The target was SdhE from Vibrio vulnificus, a small assembly factor that helps attach FAD to succinate dehydrogenase. Its site was a largely hydrophobic stretch of helices and adjoining loops, interspersed with polar and charged side chains.

Target sequence: MYTTEEKARIRWACRRGMLELDVVVMPFFEECFDKLSEQEQRDFVSLLECDDPDLFTWVMGHGRSENLGHASMVDKIVAHNLSKVR

Starting minibinder, 73 residues: HNHETEEEAEEKRRYFKEMMELIFRRLLEKSAPEAGKRLYEGELAFARSMGDEKLIAIVKNVYRAFQEALAAQ

Co-folded model of the target and the binder:
């Protein structure tokens, strides 16, 4: 479980300065992070440590991480975002 | 050697199109032309590297709509 202070740091990490990535990652954090299991929360935090070009490659479906936790988390992020377009 | 079926390729194009439309709409909401141009250039290069004219058309059409919407603001 992450404290309020730790979540504030995670929220800050979601803003990577690549706006096309931020607009996908930030809504997922705001709307879903607290609902994730502890392991999924750790996978999300770990995913944010990856480089922006890698994250965006995975989000756009141009590649997939060899880290299964990261790959699964990207799937969740994308599914959440695409469900909102309904 | 990875051989996609035509159905798998169309599914990836649909996924790609949906993500492109989503991201450009959100960039529009933030009035972010530089991020939009960056996204366009990167994804156009990707589509060209795949030699996929349908992907190229998706990228060009979504960006044109973004530029038109920006100009209307």
């Amino acid at each position: 479980m992450y404290t309020t202070e730790e979540k504030a740091r995670i929220r800050w990490a979601c803003r990577r300065g690549m706006l096309e990535l931020d607009v996908v990652v930030m809504p997922f954090f705001e709307e879903c992070f607290d609902k994730l299991s502890e392991q999924e929360q750790r996978d999300f935090v770990s995913l944010l440590e990856c480089d922006d070009p890698d994250l965006f490659t995975w989000v756009m479906g141009h590649g997939r991480s060899e880290n299964l936790g990261h790959a699964s988390m990207v799937d969740k992020i994308v599914a959440h975002n695409l469900s909102k377009v309904r | 050697h990875n051989h996609e079926t035509e159905e798998e390729a169309e599914e990836k194009r649909r996924y790609f199109k949906e993500m492109m439309e989503l991201i450009f709409r959100r960039l529009l909401e933030k009035s972010a032309p530089e991020a939009g141009k960056r996204l366009y250039e990167g994804e156009l290069a990707f589509a060209r590297s795949m030699g996929d004219e349908k992907l190229i058309a998706i990228v060009k059409n979504v960006y044109r709509a973004f530029q038109e919407a920006l100009a209307a603001q």

The binder's first helix lay across the site, from target M60, V78 and L82 to target L19 and V23, while its second helix met target L19, E20, F56, M60 and H62. Binding was never measured; all structures and outcomes here were computed.

## Trial 1: I23M

I23M replaced a first-helix isoleucine that rested against target E20, V24 and F56. The mutant was predicted to be a comparable hit to the current lead, still the starting design, and was not kept. Methionine retained those partners and added target M60, suggesting room for either hydrophobic shape.

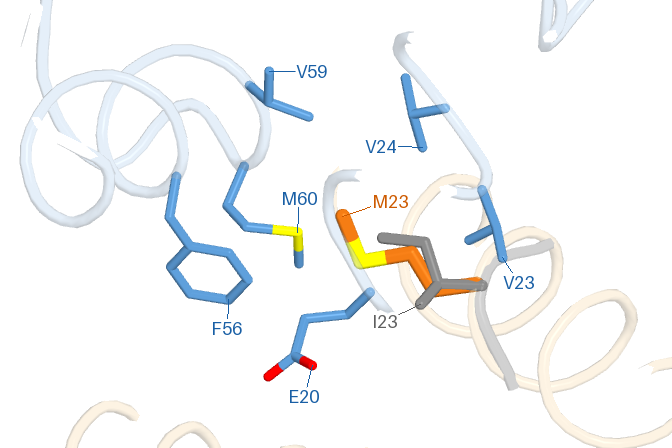
I23M, with the old side chain gray, the new one orange, and target E20, V23, V24, F56, V59 and M60 blue. Throughout, dashed lines are the polar contacts of just the one model drawn; the discussion ignores those that don't recur across predictions.

## Trial 2: L27F

One turn along, L27F enlarged a leucine touching target L19 and E20. The modelled association seemed to hold, and leucine stayed. The ring also reached target V23, but binder I23 left target F56, so one contact may have offset another.

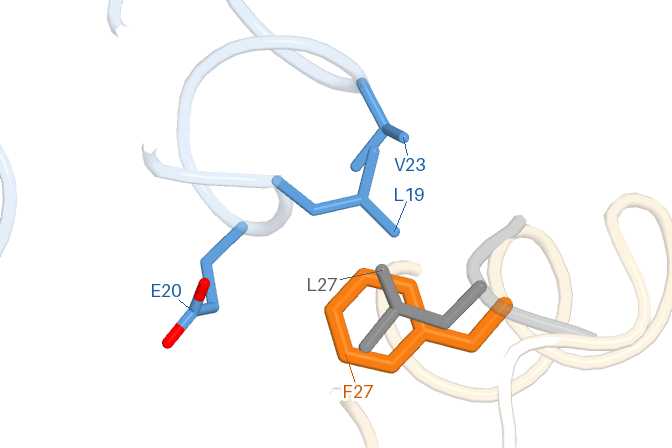
L27F beside target L19, E20 and V23.

## Trial 3: L22A, I23R and L39N

L22A shortened a leucine lying against target N81, I23R put a charge beside target E20, V24 and F56, and L39N altered a second-helix contact with target F56. In predicted binding, this was a large step backward from the current lead. The binder could not be placed reliably. Lost hydrophobic packing was a likely cause, though no single mutation could be blamed.

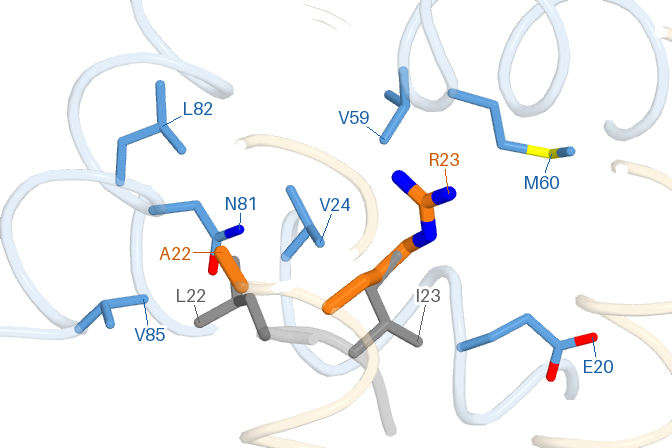
I23R and L22A among target E20, V24, V59, M60, N81, L82 and V85.

## Trial 4: M19S

M19S changed the first-helix methionine that nestled against target M60 and L82. This variant's computed binding was far weaker than the current lead's, and no dependable complex emerged. Serine was probably too short and polar to cover that hydrophobic patch.

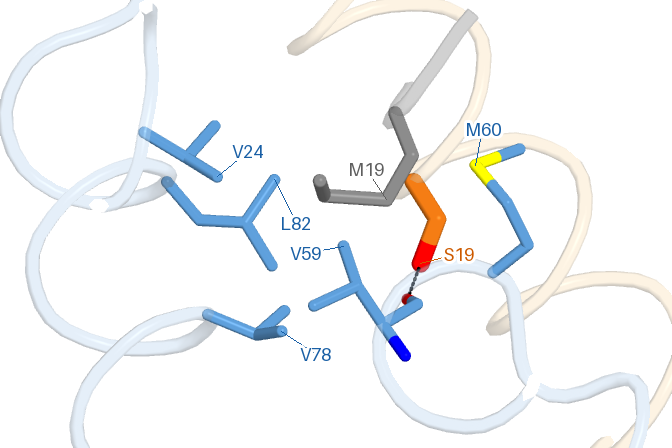
M19S with target V24, V59, M60, V78 and L82.

## Trial 5: A35H

A35H put a ring on the second helix where alanine had touched target L19. The predicted association seemed to deteriorate sharply. Histidine found no stable partner, binder K30 left target L19, and binder R38 lost its salt bridge to target E20, although binder R26 and E29 gained polar links to target R86. The added bulk may have shifted the binder on the site.

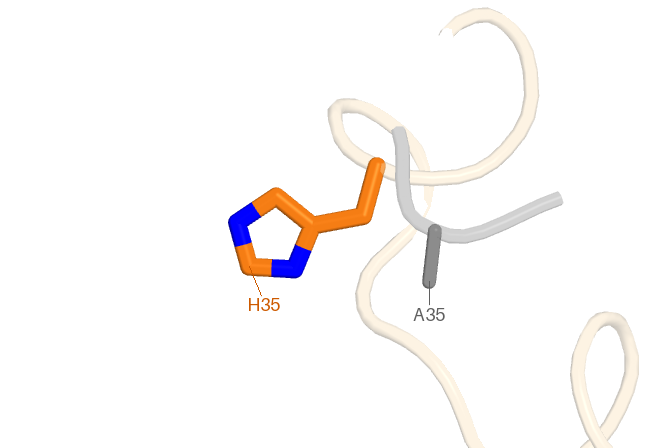
A35H, with the old binder laid onto the new pose and no target residue near enough to draw.

## Trial 6: F16W

F16W widened a first-helix ring that leaned on target M60 and H62. The resulting binder was modelled as a comparable hit to the current lead, which stayed unchanged. Tryptophan kept only target H62, and binder M20 also drew away from target M60. Apparently neither lost contact mattered much.

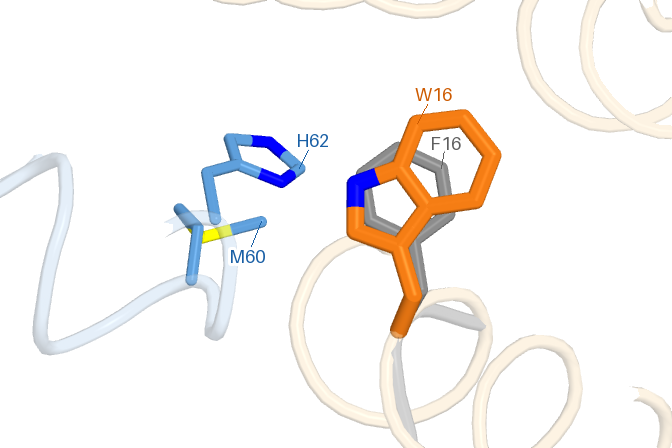
F16W next to target M60 and H62.

## Trial 7: L27K

L27K placed a positive charge where leucine had covered target L19 and E20. With it, the computed association seemed to deteriorate severely, leaving no trustworthy pose. Lysine might in principle have paired with that glutamate, but the tolerance of leucine and phenylalanine suggested that this position needed a nonpolar surface.

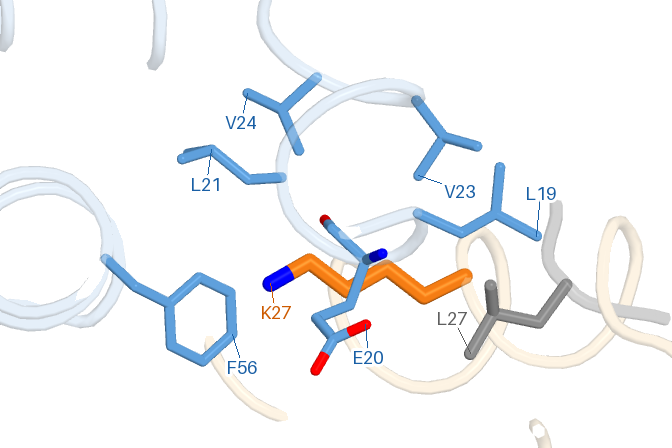
L27K, laid onto the earlier design's pose, with target L19, E20, L21, V23, V24 and F56.

## Trial 8: A32L, A35T and E43G

A32L enlarged a loop alanine that grazed target L19, and A35T branched the alanine resting on that same leucine. E43G removed a second-helix glutamate that touched target M60 and hydrogen-bonded to target H62. For predicted binding, the set was a step backward from the current lead. Threonine still met target L19, but the new leucine and glycine made no lasting contact, and binder L27 came away from target L19 and E20. Crowding, the missing hydrogen bond or a helix loosened by glycine could each have contributed.

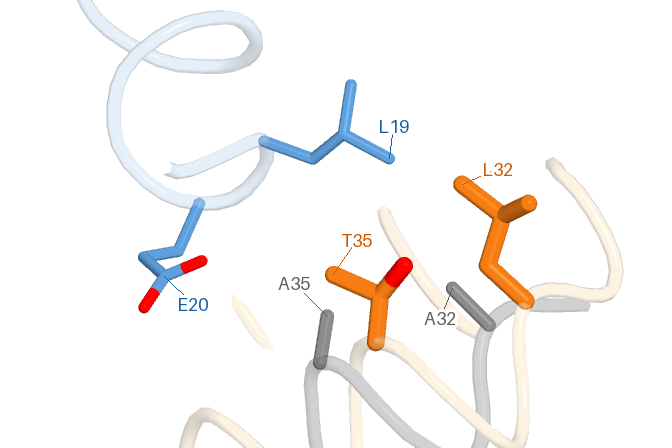
A35T and A32L near target L19 and E20.

## Trial 9: R26L

R26L replaced a first-helix arginine that lay against target V23 and hydrogen-bonded to its backbone and to target N81, close to the like charge of target K84. The variant's binding was predicted to be weaker than the current lead's. Leucine preserved the packing on target V23 but could make neither hydrogen bond. Those bonds were presumably worth more than any relief from charge repulsion.

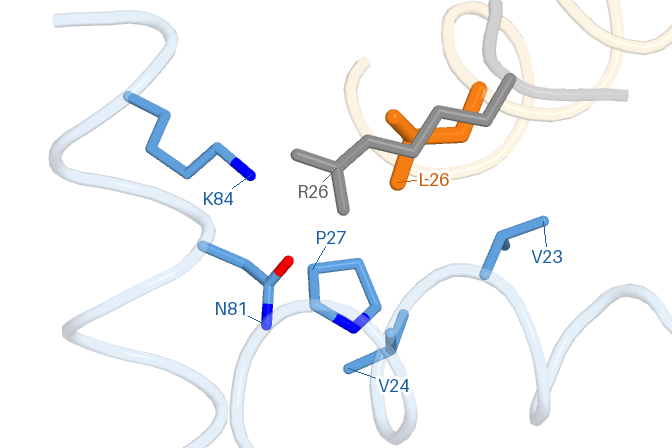
R26L with target V23, V24, P27, N81 and K84.

## Trial 10: K30M

K30M removed the charge from a first-helix side chain lying along target L19 and V23. This binder was expected to be a comparable hit to the current lead and was not carried forward. Methionine kept only target L19, while binder L27 lost target E20. The lysine probably contributed more through its aliphatic stem than its charge.

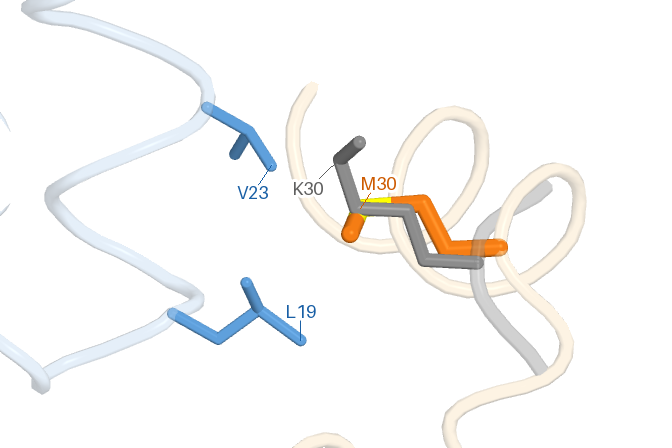
K30M alongside target L19 and V23.

## Trial 11: Y15R

Y15R exchanged a first-helix tyrosine that hydrogen-bonded to the backbone of target V59 and contacted target M60, V78 and L82. The modelled association seemed to improve, and the variant became the current lead. Yet arginine merely brushed target V78, so the contacts did not explain the gain.

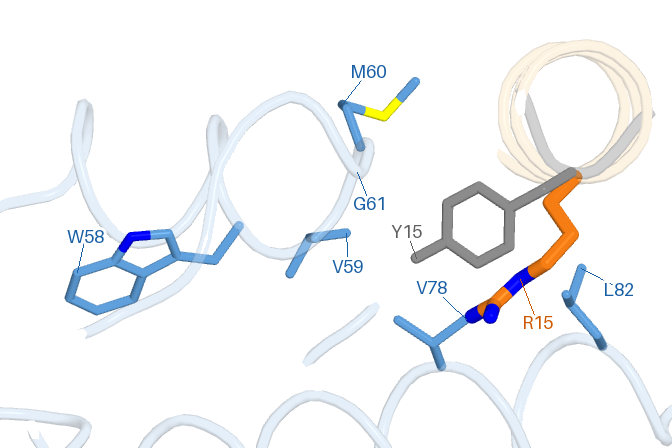
Y15R with target W58, V59, M60, G61, V78 and L82.

## Trial 12: R15Y, E29W and E43N

R15Y put tyrosine back in place of the arginine brushing target V78. E29W changed a first-helix glutamate with no consistent partner, and E43N changed the one hydrogen-bonded to target H62. In terms of predicted binding, this was an improvement over the current lead, and all three mutations were carried forward.

Tyrosine recovered its earlier contacts and added target G61. Tryptophan lay against target R86, while asparagine both hydrogen-bonded to and packed against target H62. Nearby, binder F16 moved from target M60 and H62 to G61, and binder L39 gained target M60 as binder M19 lost it. Aromatic rings pair well with arginine, and a shorter amide may have fitted the histidine more snugly, but the individual contributions could not be separated.

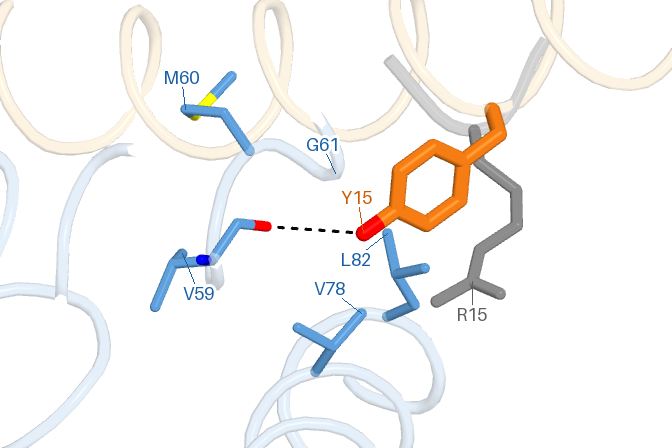
R15Y with target V59, M60, G61, V78 and L82.

## Trial 13: F46Q

F46Q substituted an amide for the second-helix ring resting on target H62. This variant's computed binding was weaker than that of the current lead. Glutamine still touched the histidine, but binder N43 stopped packing there, and binder L39 left target M60 as binder F16 and M19 returned to it. A flat aromatic face probably suited the histidine better.

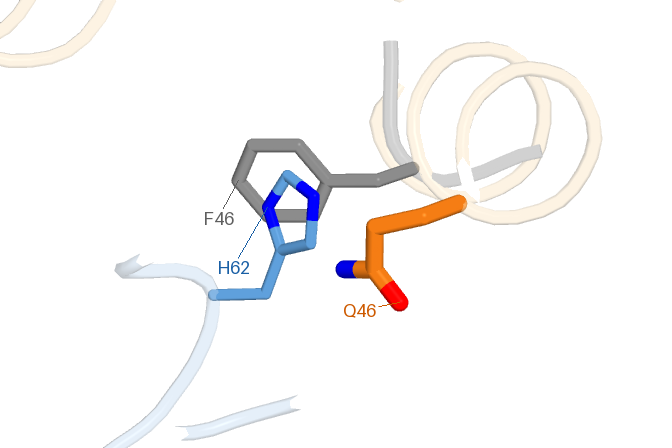
F46Q beside target H62.

## Trial 14: R38W

R38W replaced the second-helix arginine that lay against target E20 and formed a salt bridge with it. The mutant was predicted to be a far weaker hit than the current lead. Tryptophan only skimmed the glutamate, and binder L27 lost contact with it as well. The missing charge pair was the likeliest cause, though the ring's bulk may also have mattered.

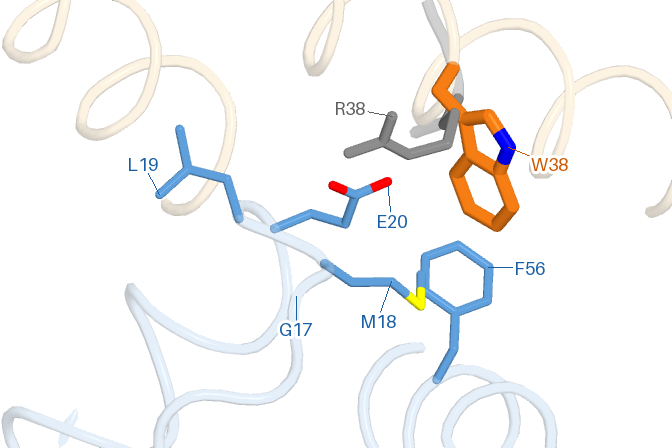
R38W with target G17, M18, L19, E20 and F56.

## Trial 15: M19G, I23L and R26E

M19G removed a side chain now touching target V78 and L82, and I23L reshaped one against target E20, V24 and M60. R26E reversed the charge of the arginine hydrogen-bonded to target N81 and the backbones of target V23 and R86. The predicted association seemed to deteriorate greatly, and the binder had no reliable placement. This fitted the earlier losses at binder positions 19 and 26, but no mutation was isolated, and I23L could have been harmless.

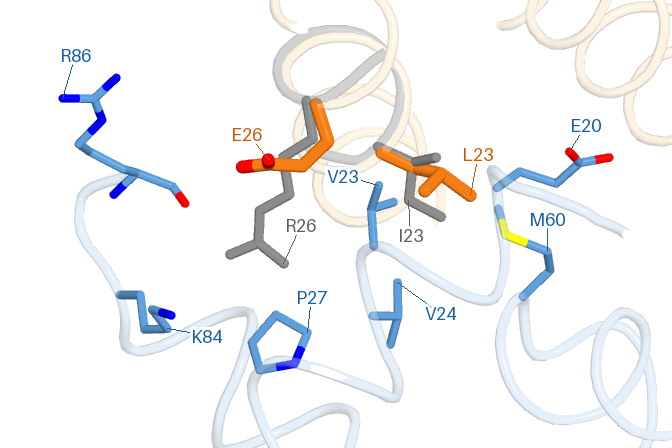
R26E and I23L, laid onto the earlier design's pose, with target E20, V23, V24, P27, M60, K84 and R86.

## Trial 16: F16I

F16I put a branched aliphatic side chain where the ring had been touching target G61. In computed binding, it was an improvement over the current lead and was kept. Isoleucine met target H62 and binder M19 regained target M60, although binder Y15 lost target L82. A more compact residue may have let the helix settle better, whereas the larger tryptophan had brought no gain in the starting design.

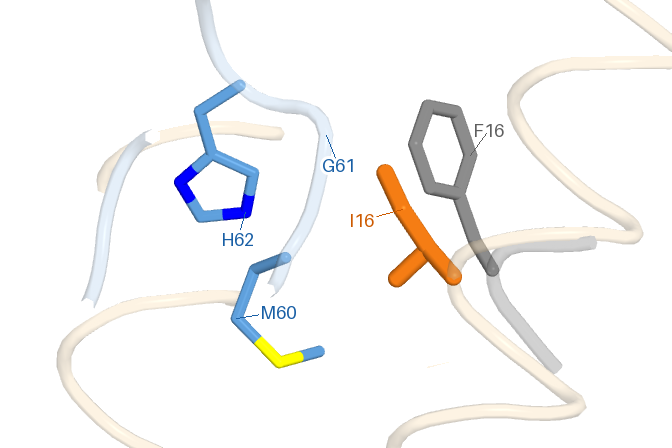
F16I with target M60, G61 and H62.

## Trial 17: M20A

M20A trimmed a first-helix methionine that only just reached target M60. The variant's predicted binding was on par with the current lead's, and methionine stayed. Alanine made no persistent contact, and neighbouring packing rearranged, with binder I23 taking over from binder M19 on target M60. The position appeared to be peripheral.

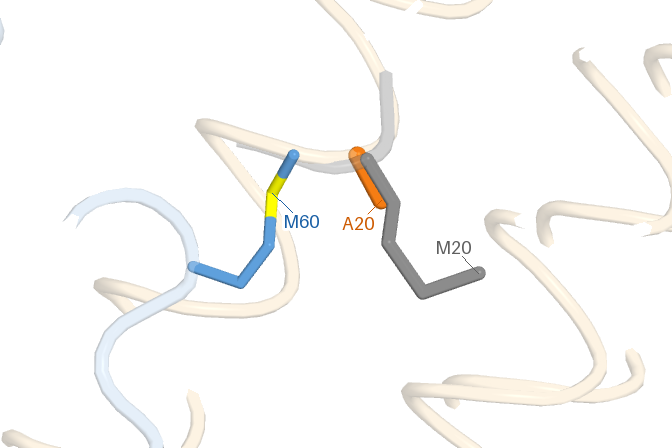
M20A near target M60.

## The best design

The best design came from trial 16 and differed from the start by F16I, E29W and E43N. It was predicted to bind far better than the start, with a confidently modelled interface.

Final sequence: HNHETEEEAEEKRRYIKEMMELIFRRLLWKSAPEAGKRLYEGNLAFARSMGDEKLIAIVKNVYRAFQEALAAQ

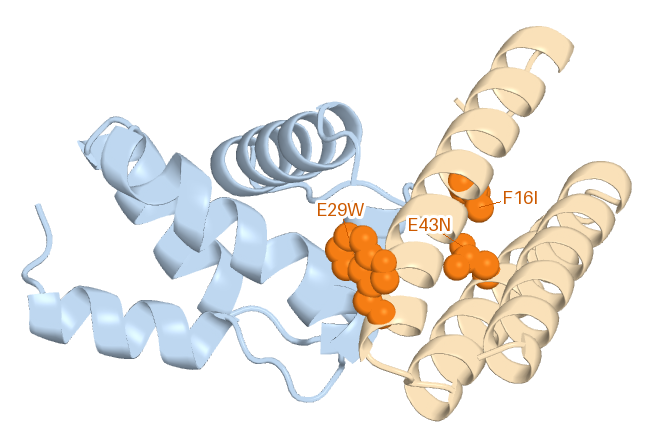
The whole final complex, with the target pale blue, the binder pale orange and the side chains that differ from the start as orange spheres.

## What SdhE wanted from a binder

The predictions favored a hydrophobic stripe along the binder's first helix: methionine at 19 against target M60, V78 and L82, isoleucine or methionine at 23 against target E20 and V24, and leucine or phenylalanine at 27 against target L19 and E20. They also favored arginines as polar anchors, binder R26 for hydrogen bonds to target N81 and nearby backbone, and binder R38 for the salt bridge to target E20.

Around target H62, the preferred binder combination was a compact isoleucine at 16, an aromatic ring at 46 and a hydrogen-bonding asparagine at 43. That asparagine was only ever tested alongside binder W29, whose contact with target R86 was not evident in the final interface. Binder positions 20 and 30 tolerated the substitutions tried, and position 15 accepted arginine as well as tyrosine, despite their very different contacts.

The predictions disfavored a small polar residue at binder position 19, lysine at 27, a bulky histidine at 35, an amide in place of the ring at 46, and the loss of either anchoring arginine.